# Reshaping a nanobody against a CheX-like protein

The starting design was a nanobody that rested its three binding loops, the CDRs, on a largely hydrophobic patch of a chemotaxis phosphatase CheX-like domain-containing protein from Bacillaceae.

Target sequence: MHFIQGIITSMKNVVPLQITNSFPKRLEHSVVVDYGVSIELIGDMKGKLVMTGDVAVFSAIGQSMFGMPLEGEMLDSFIGELGNMIAGSFSTILVEYGVTTDITTPFVIKEHIVLAEFDKGMQVPLSFQDTGDMDIYLLLD

Starting nanobody: QLQLVESGGGLVQAGGSMRLSCAASRNIDNYVMGWHRQAPGKQRELVAKILGRFTIYADSVKGRFTISRDNTKNTVYLQMNSLKVEDTAVYYCAALDLSTKKYYWGQGTQVTVSS

Predicted starting complex, target first:
């Protein structure tokens, strides 16, 4: 399935840092998120695209785009827009695979939550050079 | 190549208002758009940036300046209110292409605030 490569390509299109990925992992039951952003996918592909990681990793991404570190509520607002852009790029890439998907308003995750309502889940671990790690979850209905 | 054309600069009295426009030659969705300025004898400094609905401002202009965009016209605006003599500078439109990491600059427009 090419969806994982679509996620990686979407990240590289938007985030101006060097990115590497580890082997994707199947999620068995649920995933715990402490900080990140969730975007609902609707249409041919139904589910959620979730980006999660340390606050510092998101702050560094913001710094690469704006030339200054982002903190607090400003960072939270930025990661909402980041999620929107990643999901939008992913949705555009999916058209090449014959999949028509739309996205909804991003939901910023700032407190411990458990995501368990999915039929199939995949985890894509990402590393950003000299910055840290992030996980992308694709949680399909 | 992305082309950026600024307009709207000129002479204004202190306390007045002015709106700058930056027309882009193509869709700006995948760009961090912004305004910078350079006063005589000073380094170019950030004024404001916009990405989608996310905006940031330099402390010196917060509450007085507003950056906005019109995607249907591929245009970014800088509304400048309560202008001060210290705002006198050449104002530059700038764009960062997120996919290529390349920066593009307009030619700049002069804003002169008289007392």
């Amino acid at each position: 399935m090419h969806f994982i490569q679509g996620i990686i390509t979407s990240m590289k299109n938007v985030v101006p840092l060097q990115i590497t990925n580890s082997f994707p992992k199947r999620l068995e039951h649920s995933v715990v998120v402490d900080y990140g952003v969730s975007i609902e996918l609707i249409g041919d592909m139904k589910g959620k695209l979730v980006m999660t990681g340390d606050v510092a990793v998101f702050s560094a991404i913001g710094q690469s785009m704006f030339g200054m570190p982002l903190e607090g509520e400003m960072l939270d607002s930025f990661i909402g827009e980041l999620g929107n852009m990643i999901a939008g790029s992913f949705s555009t890439i999916l058209v090449e695979y014959g999949v028509t998907t739309d996205i909804t308003t991003p939901f910023v995750i700032k407190e411990h939550i458990v995501l368990a309502e999915f039929d199939k889940g995949m985890q894509v671990p990402l590393s950003f050079q000299d910055t840290g790690d992030m996980d992308i979850y694709l949680l399909l209905d | 190549q992305l082309q950026l054309v600024e307009s709207g600069g000129g002479l204004v009295q202190a306390g007045g208002s002015m709106r700058l426009s930056c027309a882009a030659s193509r869709n700006i969705d995948n760009y961090v758009m912004g305004w910078h300025r350079q006063a005589p004898g000073k380094q170019r400094e950030l004024v404001a940036k916009i990405l989608g609905r996310f905006t940031i401002y330099a402390d010196s202009v917060k509450g007085r300046f507003t950056i906005s965009r019109d995607n249907t016209k591929n245009t970014v605006y800088l509304q400048m209110n309560s202008l001060k003599v210290e705002d006198t500078a050449v104002y530059y439109c700038a764009a960062l292409d997120l996919s290529t990491k390349k920066y593009y600059w307009g030619q700049g427009t002069q804003v002169t605030v008289s007392s």

Numbering here is sequential along each chain and follows no antibody scheme. The nanobody's Val32, Lys49, Leu51, Phe54 and Ile56 gathered around the target's helical Phe66, with Lys49 also hydrogen bonding to its backbone. From CDR3, Leu96 and Leu98 met target Met65.

Each variant was built from the best design so far, the reference, and compared with it. All structures and binding effects were computed, and would need experiments to confirm them.

## Lysine 101 to glycine

In CDR3, Lys101 lay against target Pro16. With glycine there, the nanobody was predicted to bind better, and this variant became the reference. Gly101 only grazed the proline, so the contacts did not explain the gain; a more flexible backbone may have helped.

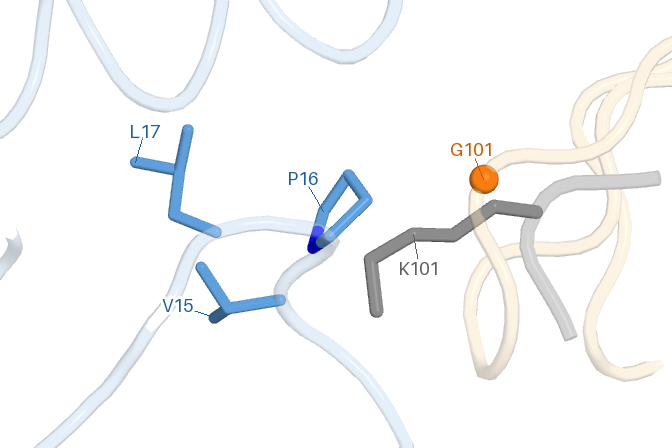
Lysine 101 (gray) to glycine (orange), with target Val15, Pro16 and Leu17 in blue. In every panel, a dashed line is a polar contact in that particular model; only those that persist from model to model count as bonds in the text.

## Valine 32 to alanine

Val32 of CDR1, which touched target Phe66, was shortened to alanine. Predicted affinity decreased sharply, and valine stayed. The variant could not be placed reliably, but losing two methyl groups plausibly left a gap beside the target's ring.

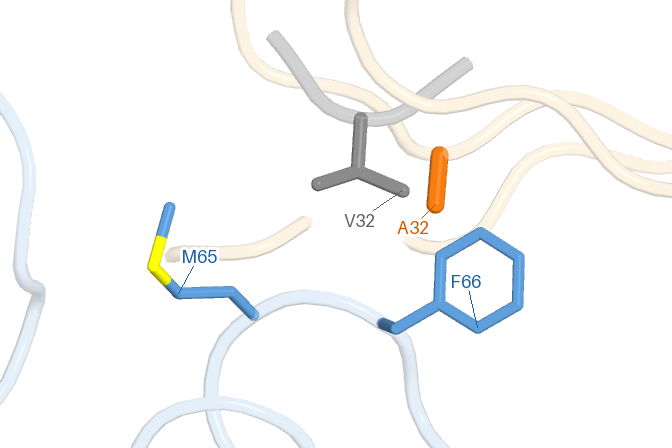
Valine 32 to alanine, beside target Met65 and Phe66.

## Leucine 96 to tryptophan

In CDR3, Leu96 rested on target Met65. Tryptophan in its place was predicted to destabilize the complex greatly, and the reference stood. No dependable pose emerged; perhaps the loop, with its existing side chains, could not accommodate the bulky indole.

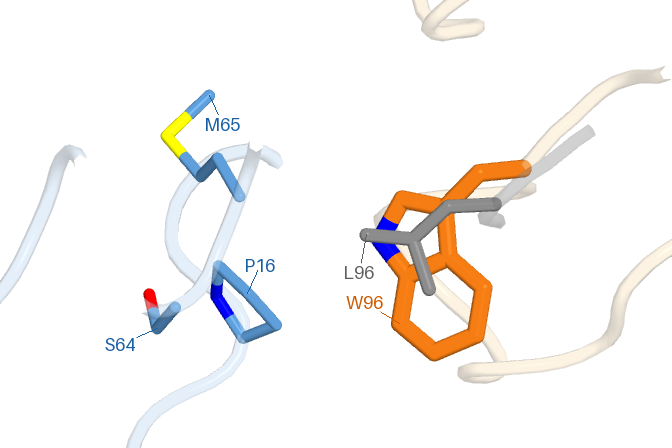
Leucine 96 to tryptophan, near target Pro16, Ser64 and Met65.

## Asparagine 30 to phenylalanine

Asn30 of CDR1 formed a hydrogen bond to the backbone of target Asn13. With phenylalanine, the modelled interface deteriorated, so asparagine remained. The ring reached target Val14, Met85 and Ser89, but that packing apparently did not repay the loss of the polar bond.

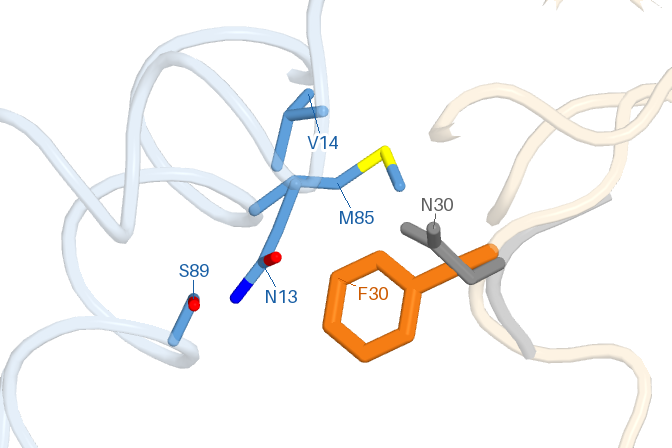
Asparagine 30 to phenylalanine, with target Asn13, Val14, Met85 and Ser89.

## Leucine 96 to proline

The nanobody's Leu96, still against target Met65, next became proline. This variant was predicted to bind worse and was set aside. Pro96 made no lasting contact, and nearby Leu98 lost target Val14. Those losses probably outweighed new contacts from CDR2 to target Met74 and Phe78.

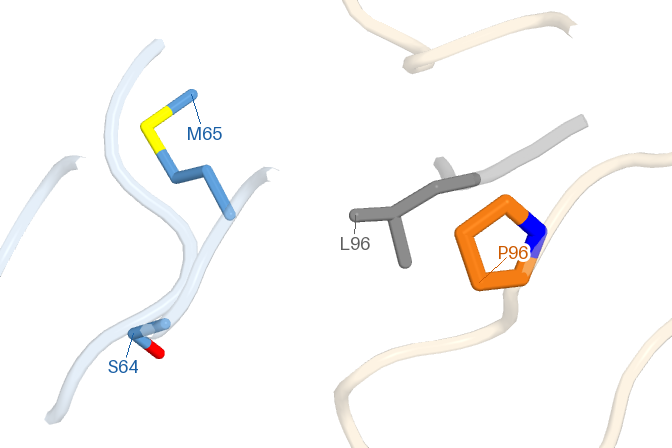
Leucine 96 to proline, beside target Ser64 and Met65.

## Leucine 96 to phenylalanine, tyrosine 103 to aspartate

Here phenylalanine replaced Leu96, a partner of target Met65, and aspartate replaced Tyr103, a CDR3 residue without a regular target contact. Predicted affinity was essentially unchanged, and neither mutation was kept. Phe96 still met that methionine, Asp103 found no partner, and the nanobody's Leu98 lost target Val14. The ring seemingly did much the same job as leucine.

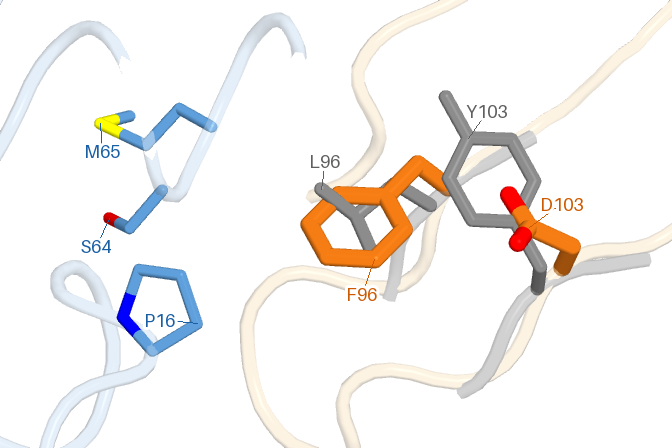
Leucine 96 to phenylalanine and tyrosine 103 to aspartate, with target Pro16, Ser64 and Met65.

## Isoleucine 56 to tyrosine, leucine 98 to phenylalanine

Ile56 of CDR2 touched target Phe66 and Met68, while Leu98 of CDR3 touched target Val14, Pro16 and Met65. Changing them to tyrosine and phenylalanine, respectively, was predicted to stabilize the complex, and both entered the reference.

Tyr56 added target Met74, and Phe98 lay on target Met65 and Met85. Aromatic rings pack well against methionine, which may have offset two losses: the nanobody's Asn30 hydrogen bond and its Leu96 packing on target Met65. This comparison could not divide the credit.

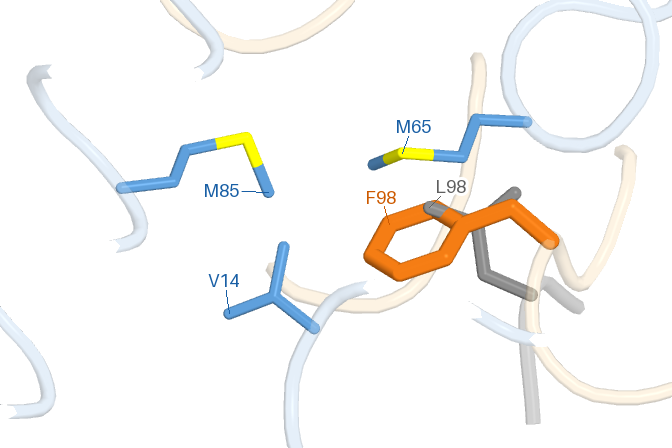
Leucine 98 to phenylalanine near target Val14, Met65 and Met85, with the old binder laid onto the new pose.

## Phenylalanine 98 to leucine

The nanobody's Phe98, spanning target Met65 and Met85, was returned to leucine. The modelled interface deteriorated badly, so phenylalanine stayed. Of those partners, leucine held only Met65, although the backbone of Arg53 in CDR2 gained a hydrogen bond to target Glu81. In this setting the ring evidently mattered, perhaps because it seated the loop better than leucine.

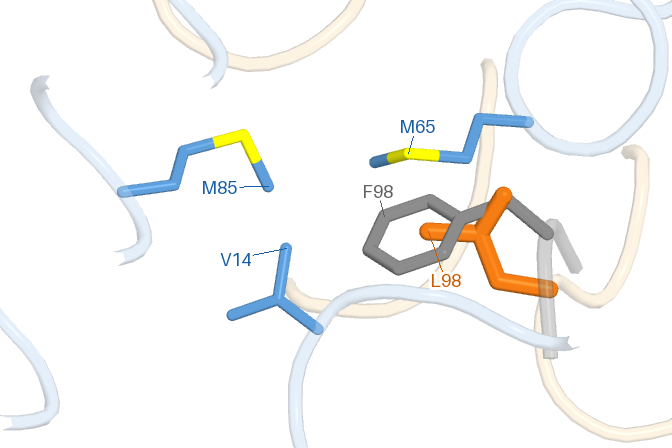
Phenylalanine 98 to leucine, with target Val14, Met65 and Met85.

## Tyrosine 56 to isoleucine, leucine 96 to tyrosine

The nanobody's Tyr56 covered target Phe66, Met68 and Met74, whereas its Leu96 now only brushed target Met65, Phe66 and Gly67. With isoleucine at 56 and tyrosine at 96, predicted affinity decreased, and the pair was dropped.

Ile56 kept the same partners. Tyr96 met target Phe66 and Gly67 and hydrogen bonded to the backbone of target Ser64. These contacts left the decline unexplained, and neither mutation could be blamed alone.

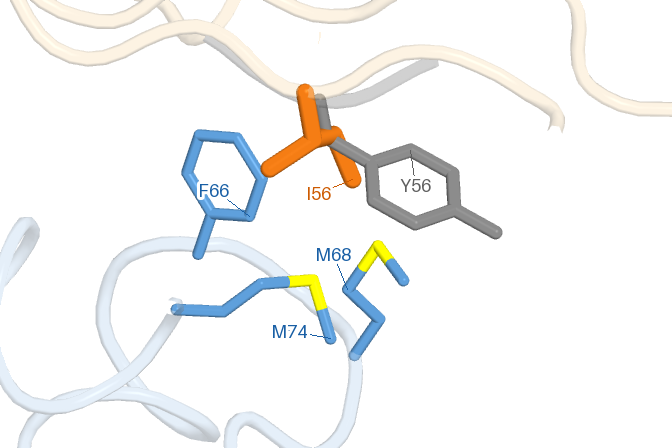
Tyrosine 56 to isoleucine, against target Phe66, Met68 and Met74.

## Arginine 53 to serine, phenylalanine 98 to leucine

Arg53 of CDR2, which scarcely reached target Glu81, became serine, while Phe98 of CDR3, on target Met65 and Met85, became leucine. The variant was predicted to bind far worse, leaving the reference unchanged. Ser53 hydrogen bonded to the glutamate, but Leu98 again held only target Met65. The new bond apparently could not compensate for leucine.

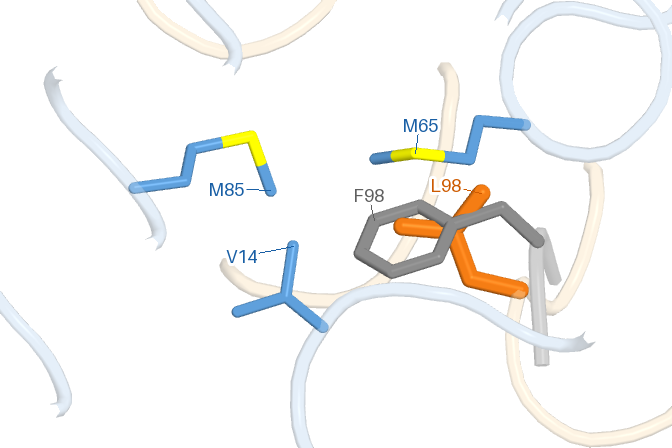
Phenylalanine 98 to leucine, near target Val14, Met65 and Met85.

## Tyrosine 56 to glutamate

Glutamate then replaced the nanobody's Tyr56 among target Phe66, Met68 and Met74. This mutation was predicted to destabilize the complex severely and was discarded. There was no trustworthy pose to inspect, but burying a charge among nonpolar side chains was a likely cost.

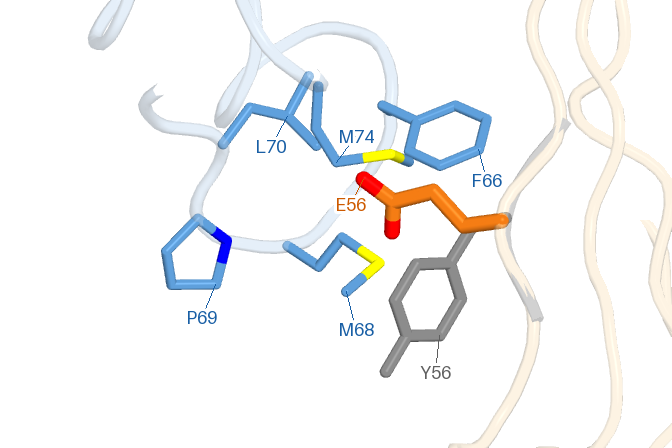
Tyrosine 56 to glutamate near target Phe66, Met68 and Met74, with the variant laid onto the earlier design's pose.

## Leucine 96 to phenylalanine, phenylalanine 98 to leucine

Two CDR3 residues traded identities: Leu96, which skimmed target Met65 through Gly67, and Phe98, which lay on target Met65 and Met85. Predicted affinity decreased steeply, and the swap was not kept. Both new side chains met only target Met65, and the nanobody's Arg53 backbone bonded to target Glu81. Phenylalanine at 96 seemed unable to stand in for the ring at 98.

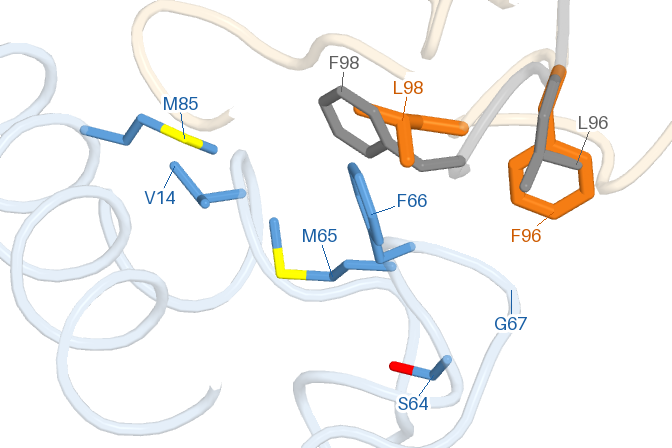
Leucine 96 to phenylalanine and phenylalanine 98 to leucine, around target Met65, Phe66, Gly67 and Met85.

## Valine 32 to leucine, lysine 49 to valine

The nanobody's Val32 and Lys49 both pressed against target Phe66, the lysine also bonding to its backbone. With leucine at 32 and valine at 49, the variant was predicted to bind much worse, and the reference held. Its placement was uncertain. Valine's side chain cannot make that hydrogen bond, and leucine may have crowded the ring, but the effects could not be separated.

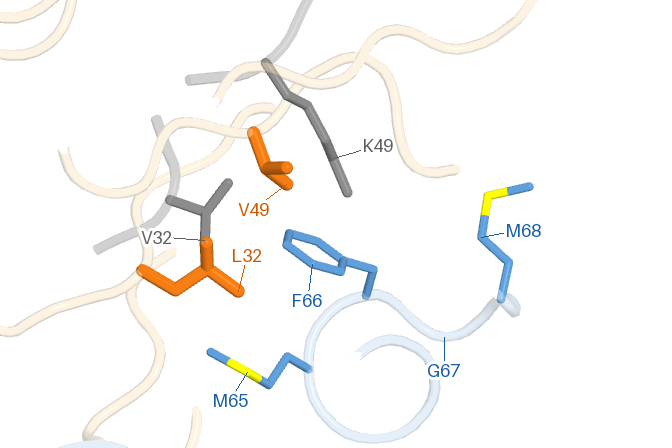
Valine 32 to leucine and lysine 49 to valine, with target Met65, Phe66, Gly67 and Met68.

## Leucine 96 to tryptophan, phenylalanine 98 to proline

In CDR3, tryptophan replaced Leu96, in glancing contact with target Met65 through Gly67, and proline replaced Phe98, on target Met65 and Met85. The modelled interface improved, and this variant became the reference.

Trp96 lay over target Phe66 and Gly67, while Pro98 held target Met65. In CDR2, Lys49 gained target Met68, Leu51 gained target Met65, and the Arg53 backbone bonded to target Glu81. Tryptophan had fared poorly in the earlier background with Leu98, so compact, rigid proline may have made room for it, although position 56 also differed.

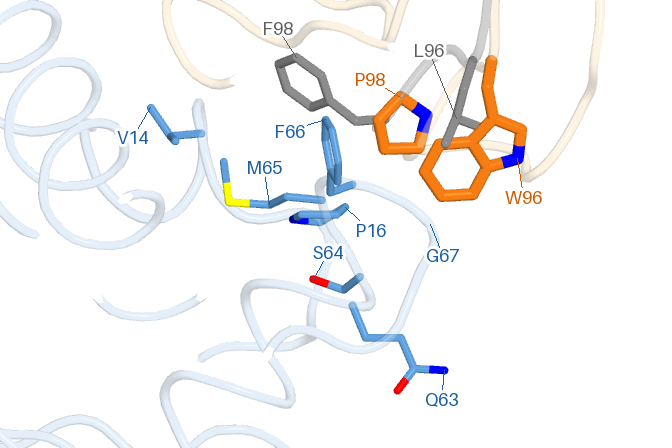
Leucine 96 to tryptophan and phenylalanine 98 to proline, near target Met65, Phe66 and Gly67.

## Tyrosine 56 to methionine

The nanobody's Tyr56, still on target Phe66, Met68 and Met74, was changed to methionine. Predicted affinity decreased greatly, and tyrosine was retained. Met56 reached the same partners, but neighbouring Lys49 lost target Met68. A rigid ring may have organized this corner better than a flexible chain.

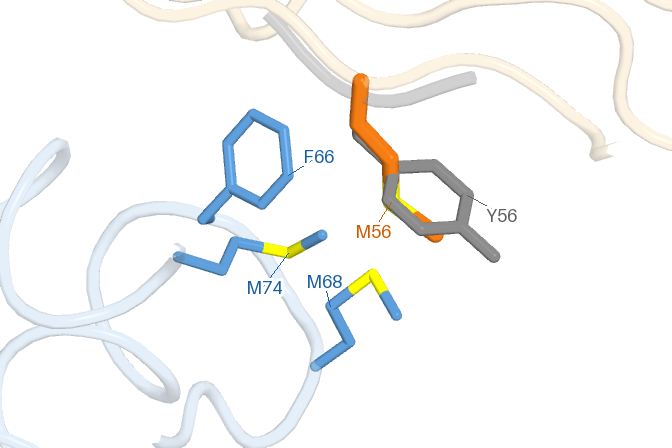
Tyrosine 56 to methionine, among target Phe66, Met68 and Met74.

## The resulting design and what the target favored

The best design carried lysine 101 to glycine, isoleucine 56 to tyrosine, leucine 96 to tryptophan and leucine 98 to proline. It was predicted to bind far better than the start, with a confidently modelled interface.

Final nanobody: QLQLVESGGGLVQAGGSMRLSCAASRNIDNYVMGWHRQAPGKQRELVAKILGRFTYYADSVKGRFTISRDNTKNTVYLQMNSLKVEDTAVYYCAAWDPSTGKYYWGQGTQVTVSS

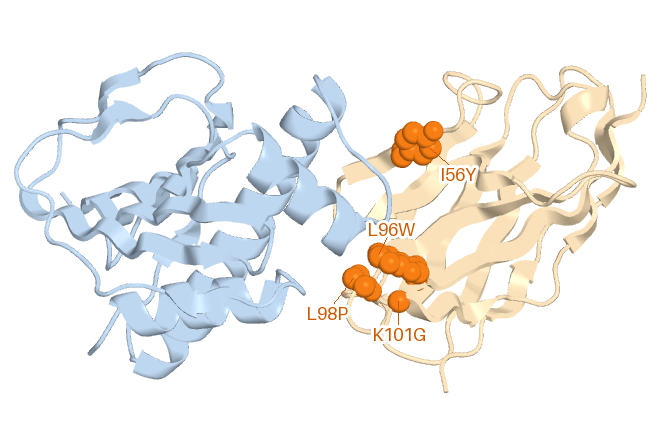
The final complex, with the target pale blue, the nanobody pale orange and side chains changed from the start as orange spheres.

The predictions favored a close hydrophobic fit around target Phe66 and the nearby methionines. On the nanobody, that meant valine at 32, lysine at 49 for its hydrogen bond to the target backbone, and tyrosine at 56. Its Leu51 and Phe54 also carried the interface, the latter reaching from target Phe66 to Glu81, though neither was varied.

In CDR3, the predictions favored glycine at 101 and choosing positions 96 and 98 together: leucine with phenylalanine or, better, tryptophan with proline. They argued against shrinking the nanobody's Val32, changing it to leucine alongside valine at 49, putting phenylalanine at 30, placing glutamate or methionine at 56, or restoring leucine at 98 once Tyr56 was present. Added contacts alone were a poor guide to predicted affinity, which seemed to depend on how neighbouring side chains fitted together.